Reading a Helical, Lysine-Rich Surface: Mutations in a Nanobody Against bS20

A lone tyrosine, the only one in its chain, stands among lysines on a helix and gives this site its character: a flat aromatic ring in a field of positive charge. It belongs to bS20, a protein of the bacterial small ribosomal subunit that binds ribosomal RNA. The binder is a nanobody, a single antibody domain that reaches its target mainly through three loops, CDR1 to CDR3. Every structure and every binding result described here was computed; none was measured.

Target, bS20: MANTKTAKKQILVSRRNQERNVHFKTMLKTSIKKARTAMAGEDKEAAKAALDAAVKRIYKSATKRLIKKQNASRKVSRLMLAFNRQFGEKAEA
Starting nanobody: QVKLQESGGGLVQPGGSLRLSCASSVPVADLLFMGWYRQAPGKQRELVAGIPLDGGGAYADSVKGRFTISRDDAKNTVFLQMNSLTTEDTAVYYCNAHRFERDEVYEYWGQGTQVTVSS

Predicted structure:
């Protein structure tokens, strides 16, 4: 018979890891949503703060291997360009 | 810690082309974001192009179709090919990179290279 105590411990550790990962992925999605919502508004300073927070969360998620580095890099590029499109230098006469 | 050095700027006539280079003191694969900004006199610095690690460049609407960002990992260099230049492209062009370390985002900027489009 396999060691049942070791098997039970591995199941508990696996469940804790999955719950932590879901939590971090939810925080990532929430941070990106907050940034995009702020960019749709009028307050550039609030949108910049939300962008910076989202960028930091994206990079942290990559170092935790919750997303691949290439995915993180693409997400940051999209958000930064979206911010520039909404608040960039244009038609300011 | 990260040093970025731009080169390739200069004077060019409208319709001309220039190729900017940004050499990095660290492997570009270690930088999660690299990109080019520009700043015209009296204007705010604006993002022109970014290159993610998977190689698909992303561009501001004002330069799309005319500018191409690329990277050479063996040379630790990012390039900006600028075609069909107009006087509106006159600016100092800056290379920018991010590094993430100990839960902080560090931004690095080069000294800039002047691009002047004039007849």
């Amino acid at each position: 018979m396999a060691n049942t105590k070791t098997a039970k411990k591995q199941i508990l550790v696996s469940r804790r890891n999955q719950e932590r990962n879901v939590h971090f992925k939810t925080m990532l999605k929430t941070s990106i949503k907050k940034a995009r919502t702020a960019m749709a508004g009028e307050d550039k300073e609030a949108a910049k703060a939300a962008l910076d927070a989202a960028v930091k969360r994206i990079y942290k998620s990559a170092t935790k291997r919750l997303i691949k580095k290439q995915n993180a890099s693409r997400k940051v590029s999209r958000l930064m360009l979206a911010f520039n499109r909404q608040f960039g230098e244009k038609a300011e006469a | 810690q990260v040093k970025l050095q731009e080169s390739g700027g200069g004077l060019v006539q409208p319709g001309g082309s220039l190729r900017l280079s940004c050499a990095s003191s660290v492997p570009v694969a270690d930088l999660l974001f690299m990109g080019w900004y520009r700043q015209a006199p009296g204007k705010q610095r604006e993002l022109v192009a970014g290159i993610p690690l998977d190689g698909g460049g992303a561009y501001a609407d004002s330069v799309k179709g005319r500018f191409t960002i690329s990277r050479d990992d063996a040379k630790n260099t990012v390039f900006l090919q600028m075609n069909s230049l107009t006087t509106e492209d006159t600016a100092v062009y800056y290379c920018n990179a991010h590094r993430f370390e100990r839960d902080e985002v560090y931004e690095y900027w080069g000294q800039g290279t002047q691009v002047t489009v004039s007849s």

Residues are numbered sequentially along each chain. The tyrosine is target residue Y59. In the starting model, binder residues L32 (CDR1) and F100, H98 and V105 (CDR3) gathered around it. Binder F33 (CDR1) lay against target S77 and M80, and L53 (CDR2) against K69, Q70 and S73. Acidic binder residues met basic target ones: D54 paired with R74, D61 with R85, D103 with K60, and E104 with K56. Each trial below changed the best design so far, called the template.

Trial 1 combined two CDR3 mutations, F100V/E104Y. The effect on target engagement was predicted to be a plain reduction relative to the template, which stayed as it was. F100 had packed on Y59, K60 and T63; V100 kept only Y59. E104 had formed a salt bridge with K56, while Y104 made no lasting contact. The salt bridge from D103 to K60 disappeared too. Lost bulk and lost negative charge beside lysines probably both hurt, but the pair cannot be separated.

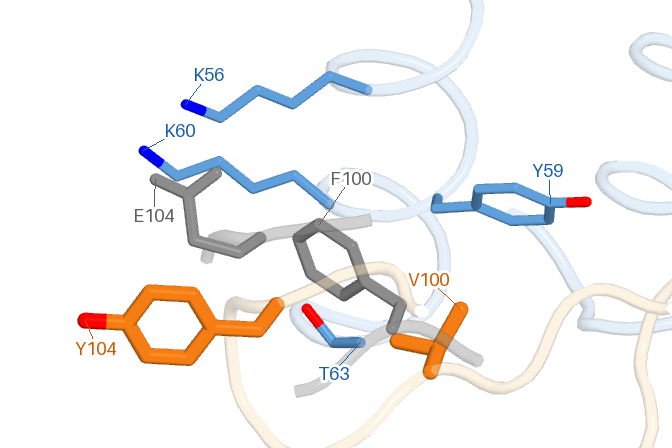
F100V/E104Y, with the old side chains in gray, the new ones in orange and target residues K56, Y59, K60 and T63 in blue. Dashes in these pictures mark polar contacts in a single prediction; the text goes by what most predictions agree on, which may be fewer bonds.

Trial 2 joined F33M in CDR1 to L53F in CDR2. For F33M/L53F, the model expected binding to fall, and by a large margin, so the template was kept. F33 had packed on S77 and M80, and L53 on K69, Q70 and S73, with a backbone hydrogen bond to S73. The variant's pose was too uncertain to yield contacts, so neither mutation can be singled out.

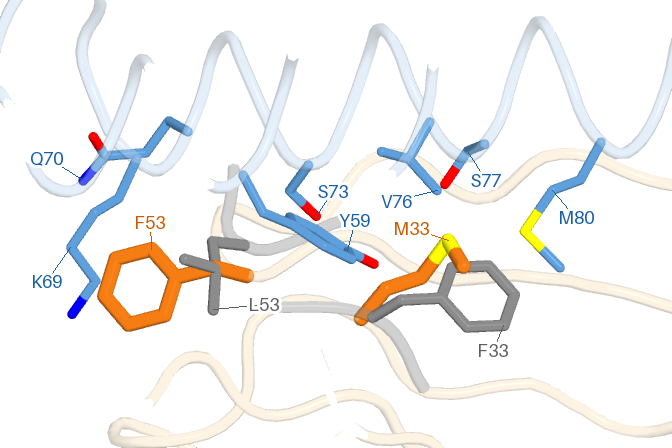
F33M/L53F laid onto the pose of the earlier design, with target residues Y59, K69, Q70, S73, V76, S77 and M80.

Trial 3 paired L32K in CDR1 with D54N in CDR2. Predicted binding by the L32K/D54N variant plainly trailed that of the template, which remained in place. L32 had packed on Y59 and K69, and D54 had held R74 through a salt bridge. No reliable pose emerged for the variant. A likely factor is charge: K32 brings a positive group toward K69, and N54 gives up the negative one facing R74.

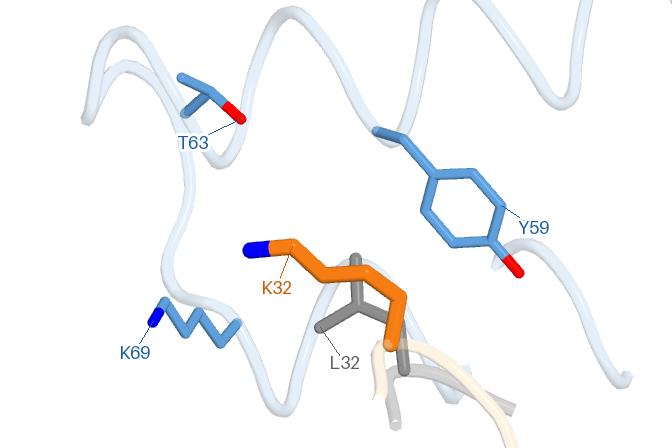
L32K, with target residues Y59, T63 and K69.

Trial 4 made one CDR1 mutation, F33I. Its predicted effect on target engagement was a large reduction, and the template did not change. F33 had packed on S77 and M80; the model of I33 was not dependable enough to show what replaced those contacts. Isoleucine is still hydrophobic but has no aromatic ring, which suggests that greasiness alone does not satisfy this position.

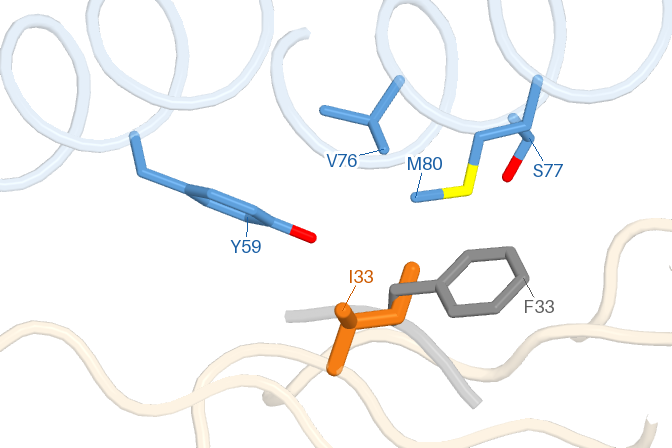
F33I, with target residues Y59, V76, S77 and M80.

Trial 5 placed a long, charged side chain in CDR2 with P52R. For P52R, the model expected binding to hold at about the template's level, so the mutation was not carried forward. P52 had packed on S73 and R74. R52 stayed against R74 but lost S73, and the neighbouring salt bridge from D54 to R74 vanished. Placing arginine against arginine offers no obvious charge benefit, and the contacts do not show what made up for the losses.

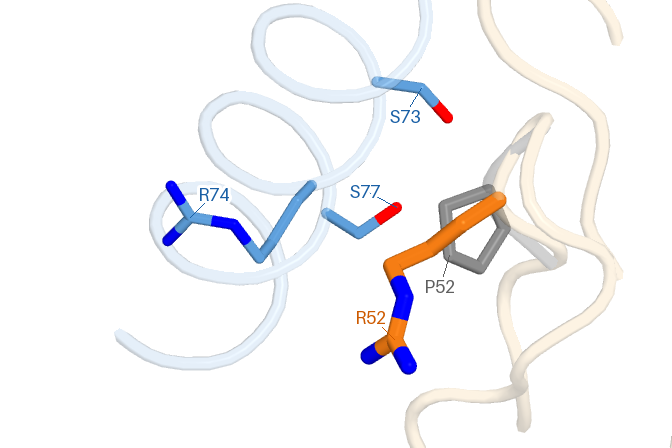
P52R, with target residues S73, R74 and S77.

Trial 6 shortened a CDR3 side chain with V105S. Predicted binding by the V105S variant plainly trailed that of the template, which stayed. V105 had packed on K56 and Y59, whereas S105 had no lasting contact with the target. The hydrogen bond from H98 to Y59 and the packing of L32 on K69 were lost as well. Serine is probably too small and too polar to cover the tyrosine.

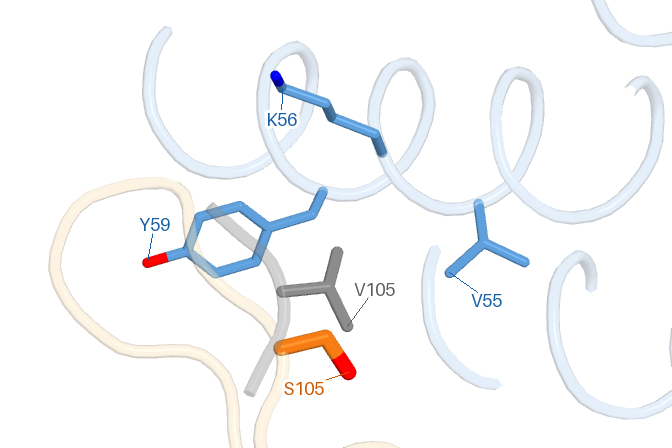
V105S, with target residues V55, K56 and Y59.

Trial 7 returned to position 100 in CDR3 with F100L. The outlook for F100L was positive: a plain predicted gain, and F100L became part of the template. The contacts do not readily explain it. F100 had packed on Y59, K60 and T63, while L100 only grazed T63 and K69, and D103 lost its salt bridge with K60. One contact appeared elsewhere, a hydrogen bond from the E46 side chain to the backbone of E89.

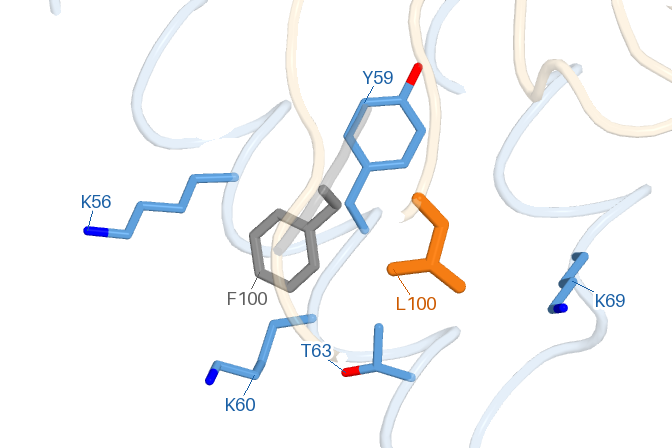
F100L, with target residues K56, Y59, K60, T63 and K69.

Trial 8 put a polar amide in CDR1 with F33Q. Its predicted effect on target engagement was a large reduction, leaving the template unchanged. F33 was still packing on S77 and M80, and no trustworthy pose was found for Q33. Glutamine is long enough to extend toward the target, but it is polar and lacks a ring, so it is probably a poor partner for M80.

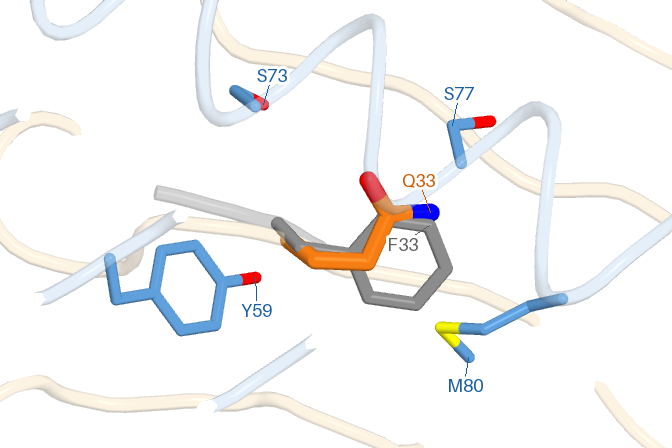
F33Q, with target residues Y59, S73, S77 and M80.

Trial 9 cut the same CDR1 side chain back with F33A. For F33A, the model expected binding to fall far below the template, which was retained. The pose was again unreliable, so the new contacts are unknown. Alanine removes nearly all the bulk that had rested on S77 and M80, the likeliest source of the loss.

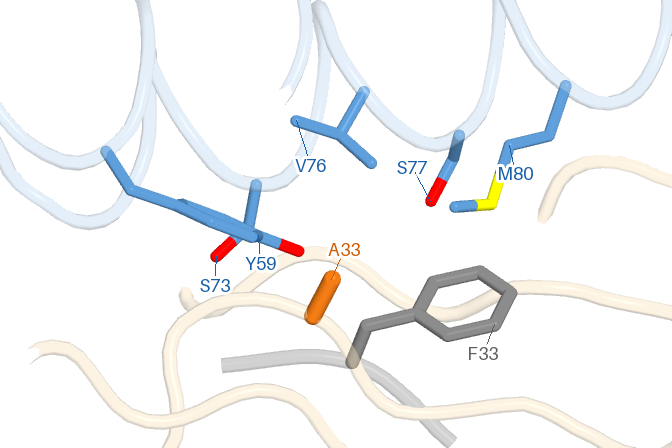
F33A, with target residues Y59, S73, V76, S77 and M80.

Trial 10 combined L53N in CDR2 with V105L in CDR3. Predicted binding by the L53N/V105L variant trailed the template's by a wide margin, and neither mutation was kept. L53 had packed on K69 and Q70 with a backbone hydrogen bond to S73, and V105 had packed on Y59. Without a confident model of the variant, the loss cannot be assigned to either mutation.

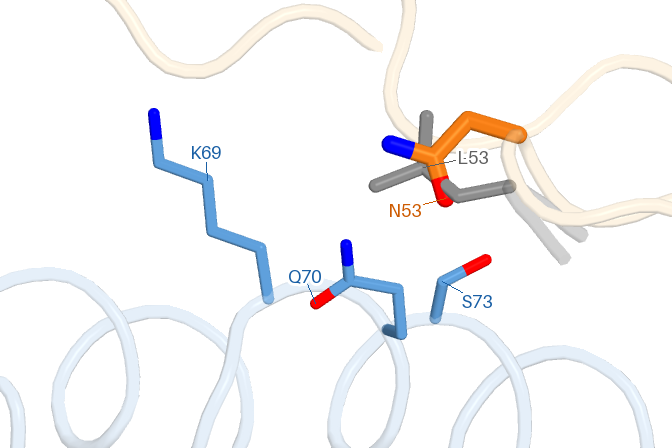
L53N laid onto the pose of the earlier design, with target residues K69, Q70 and S73.

Trial 11 changed two CDR3 residues, D103G/V105Y. The outlook was positive, with a plain predicted gain, and both mutations entered the template. D103 had only brushed T63, and G103 did little more, grazing K60 and T63. V105 had packed on Y59; Y105 covered V55, K56 and Y59. The broader aromatic side chain is a plausible source of the gain, though D103G was never tested apart from it.

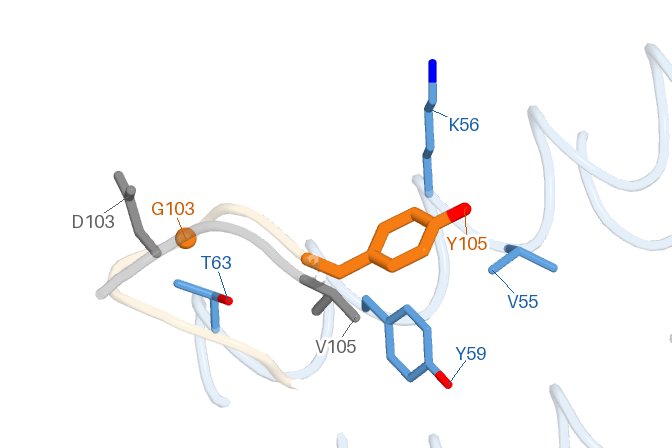
D103G/V105Y, with target residues V55, K56, Y59 and T63.

Trial 12 tested F33I in the new template. Its predicted effect on target engagement was again a large reduction, and the template stood. This time the contacts were visible: F33 had packed on S77 and M80, while I33 packed on S73, V76 and S77. M80 was lost, by H98 as well, and so was the salt bridge from R38 to E89. The smaller, ringless side chain apparently cannot replace phenylalanine against M80.

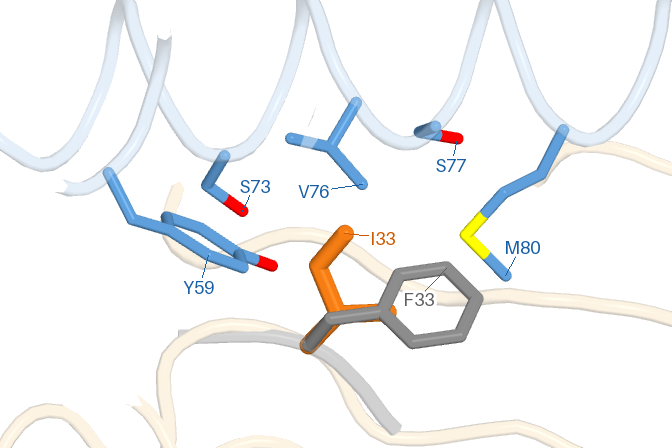
F33I, with target residues Y59, S73, V76, S77 and M80.

Trial 13 changed CDR1 with L32N. For L32N, the model expected a plain fall in binding, so L32 was kept. The direct contacts looked the same before and after: packing on Y59 and a backbone hydrogen bond to S73. Contacts elsewhere shifted in both directions. Asparagine's polarity may suit the tyrosine ring less well than leucine, but the contacts alone do not settle it.

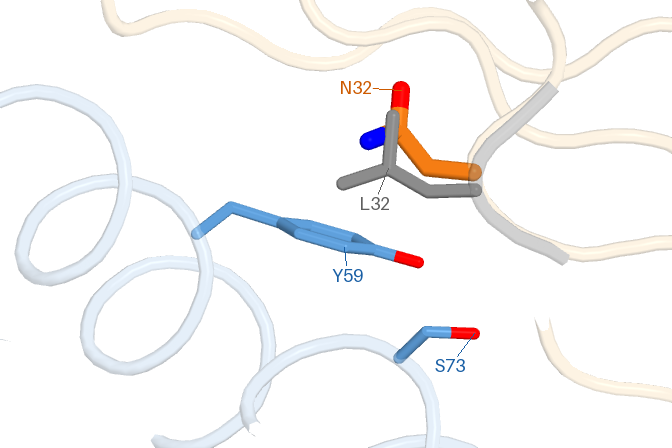
L32N, with target residues Y59 and S73.

Trial 14 joined A58F in CDR2 to L100Y in CDR3. Predicted binding by the A58F/L100Y variant trailed the template's by a wide margin, and neither mutation was adopted. A58 had packed on L81, and F58 reached both S77 and L81. L100 had grazed Y59, A62 and T63, and Y100 packed on Y59 and K60. Contacts grew at both positions, so they do not explain the loss.

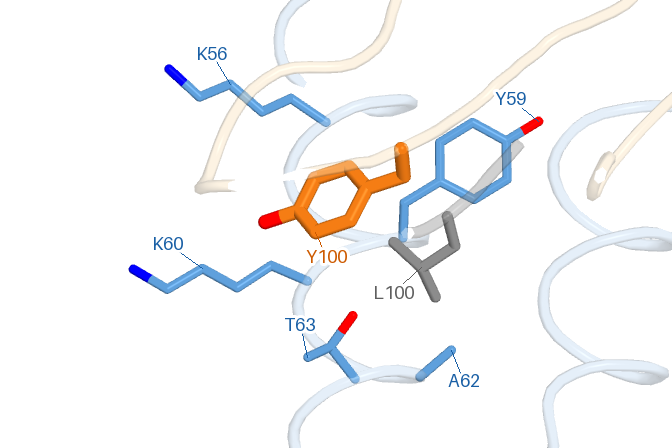
L100Y, with target residues K56, Y59, K60, A62 and T63.

Trial 15 removed a CDR2 side chain with D54G. The outlook was neutral, with predicted binding about level with the template, which was left alone. D54 had formed a salt bridge with R74; G54 merely brushed Q70. P52 now packed on R74, which may have offset part of the lost charge pairing.

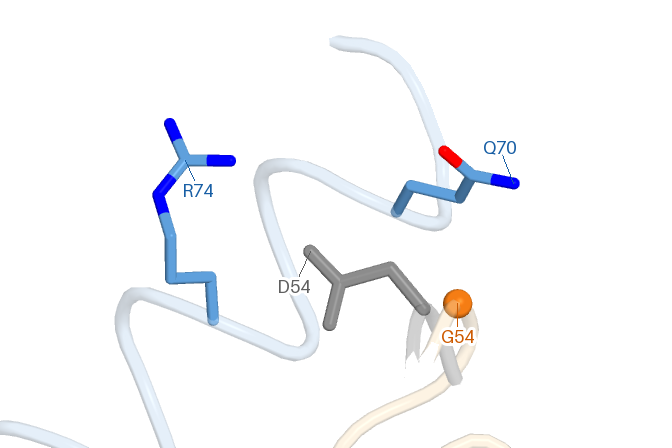
D54G, with target residues Q70 and R74.

Trial 16 made two CDR2 mutations, D54G/A58F. Their predicted effect on target engagement was a plain improvement, and both joined the template. The salt bridge from D54 to R74 was lost again, while A58, which had packed on L81, gave way to F58 packing on S77 and L81. Since D54G alone had left this same template about level, the gain probably depends on A58F and its larger hydrophobic surface.

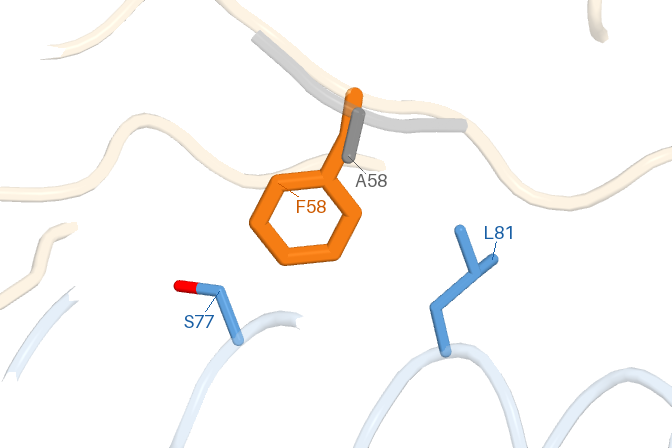
A58F, with target residues S77 and L81.

Trial 17 made L100Y alone in CDR3. For L100Y, the model expected binding to fall far below the template, which was kept. L100 had grazed Y59, A62, T63 and K69; Y100 packed on T63 only. Contacts from R38 and S62 to E89, and the backbone hydrogen bond from L47 to N84, also went. The larger, more polar tyrosine seems to fit poorly here.

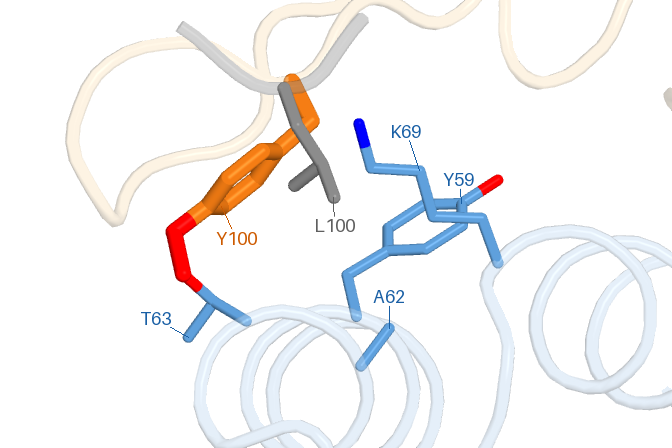
L100Y, with target residues Y59, A62, T63 and K69.

The best design overall was therefore the one from trial 16, carrying D54G/A58F/F100L/D103G/V105Y. It was predicted to bind far better than the starting nanobody, with a confidently modelled interface.

Final nanobody: QVKLQESGGGLVQPGGSLRLSCASSVPVADLLFMGWYRQAPGKQRELVAGIPLGGGGFYADSVKGRFTISRDDAKNTVFLQMNSLTTEDTAVYYCNAHRLERGEYYEYWGQGTQVTVSS

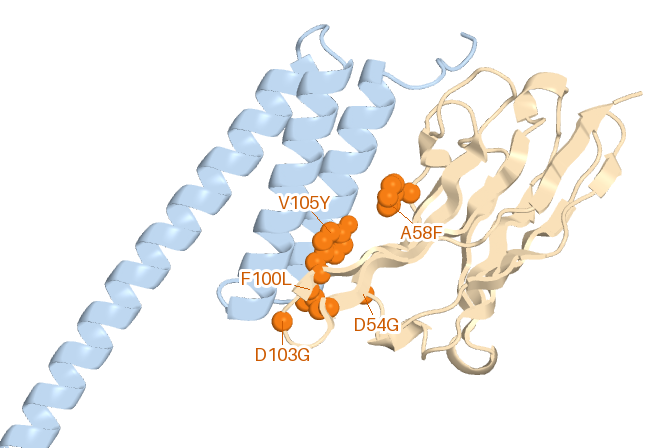
The whole final complex, with the target in pale blue, the binder in pale orange and the side chains that differ from the start as orange spheres.

What does this target want from a binder? The predictions favor an aromatic phenylalanine at binder position 33, against M80; isoleucine, glutamine and alanine each failed there alone. They favor leucine at 32, beside Y59, over asparagine. At 105 they favor a broad tyrosine over Y59, K56 and V55, although its gain came together with D103G, and serine was too little. At 58, phenylalanine over S77 and L81 looks useful. Position 100 is particular: leucine was preferred to both phenylalanine and tyrosine, for reasons the contacts leave unclear. L53 is best left in place, though its replacements were only ever tried in company.

Charge calls for selective use. The target's lysines and arginines invite acidic partners, and the final model keeps D61 on R85 and E104 on K60. Yet D54 could be lost at little predicted cost, so not every salt bridge matters equally. The predictions give no reason to add positive charge near K69 or R74, and further acids near E89, where E46 and E88 already crowd it, would be a risk. Above all, a longer list of contacts did not guarantee a better predicted binder; the fit of each side chain to its place counted for more.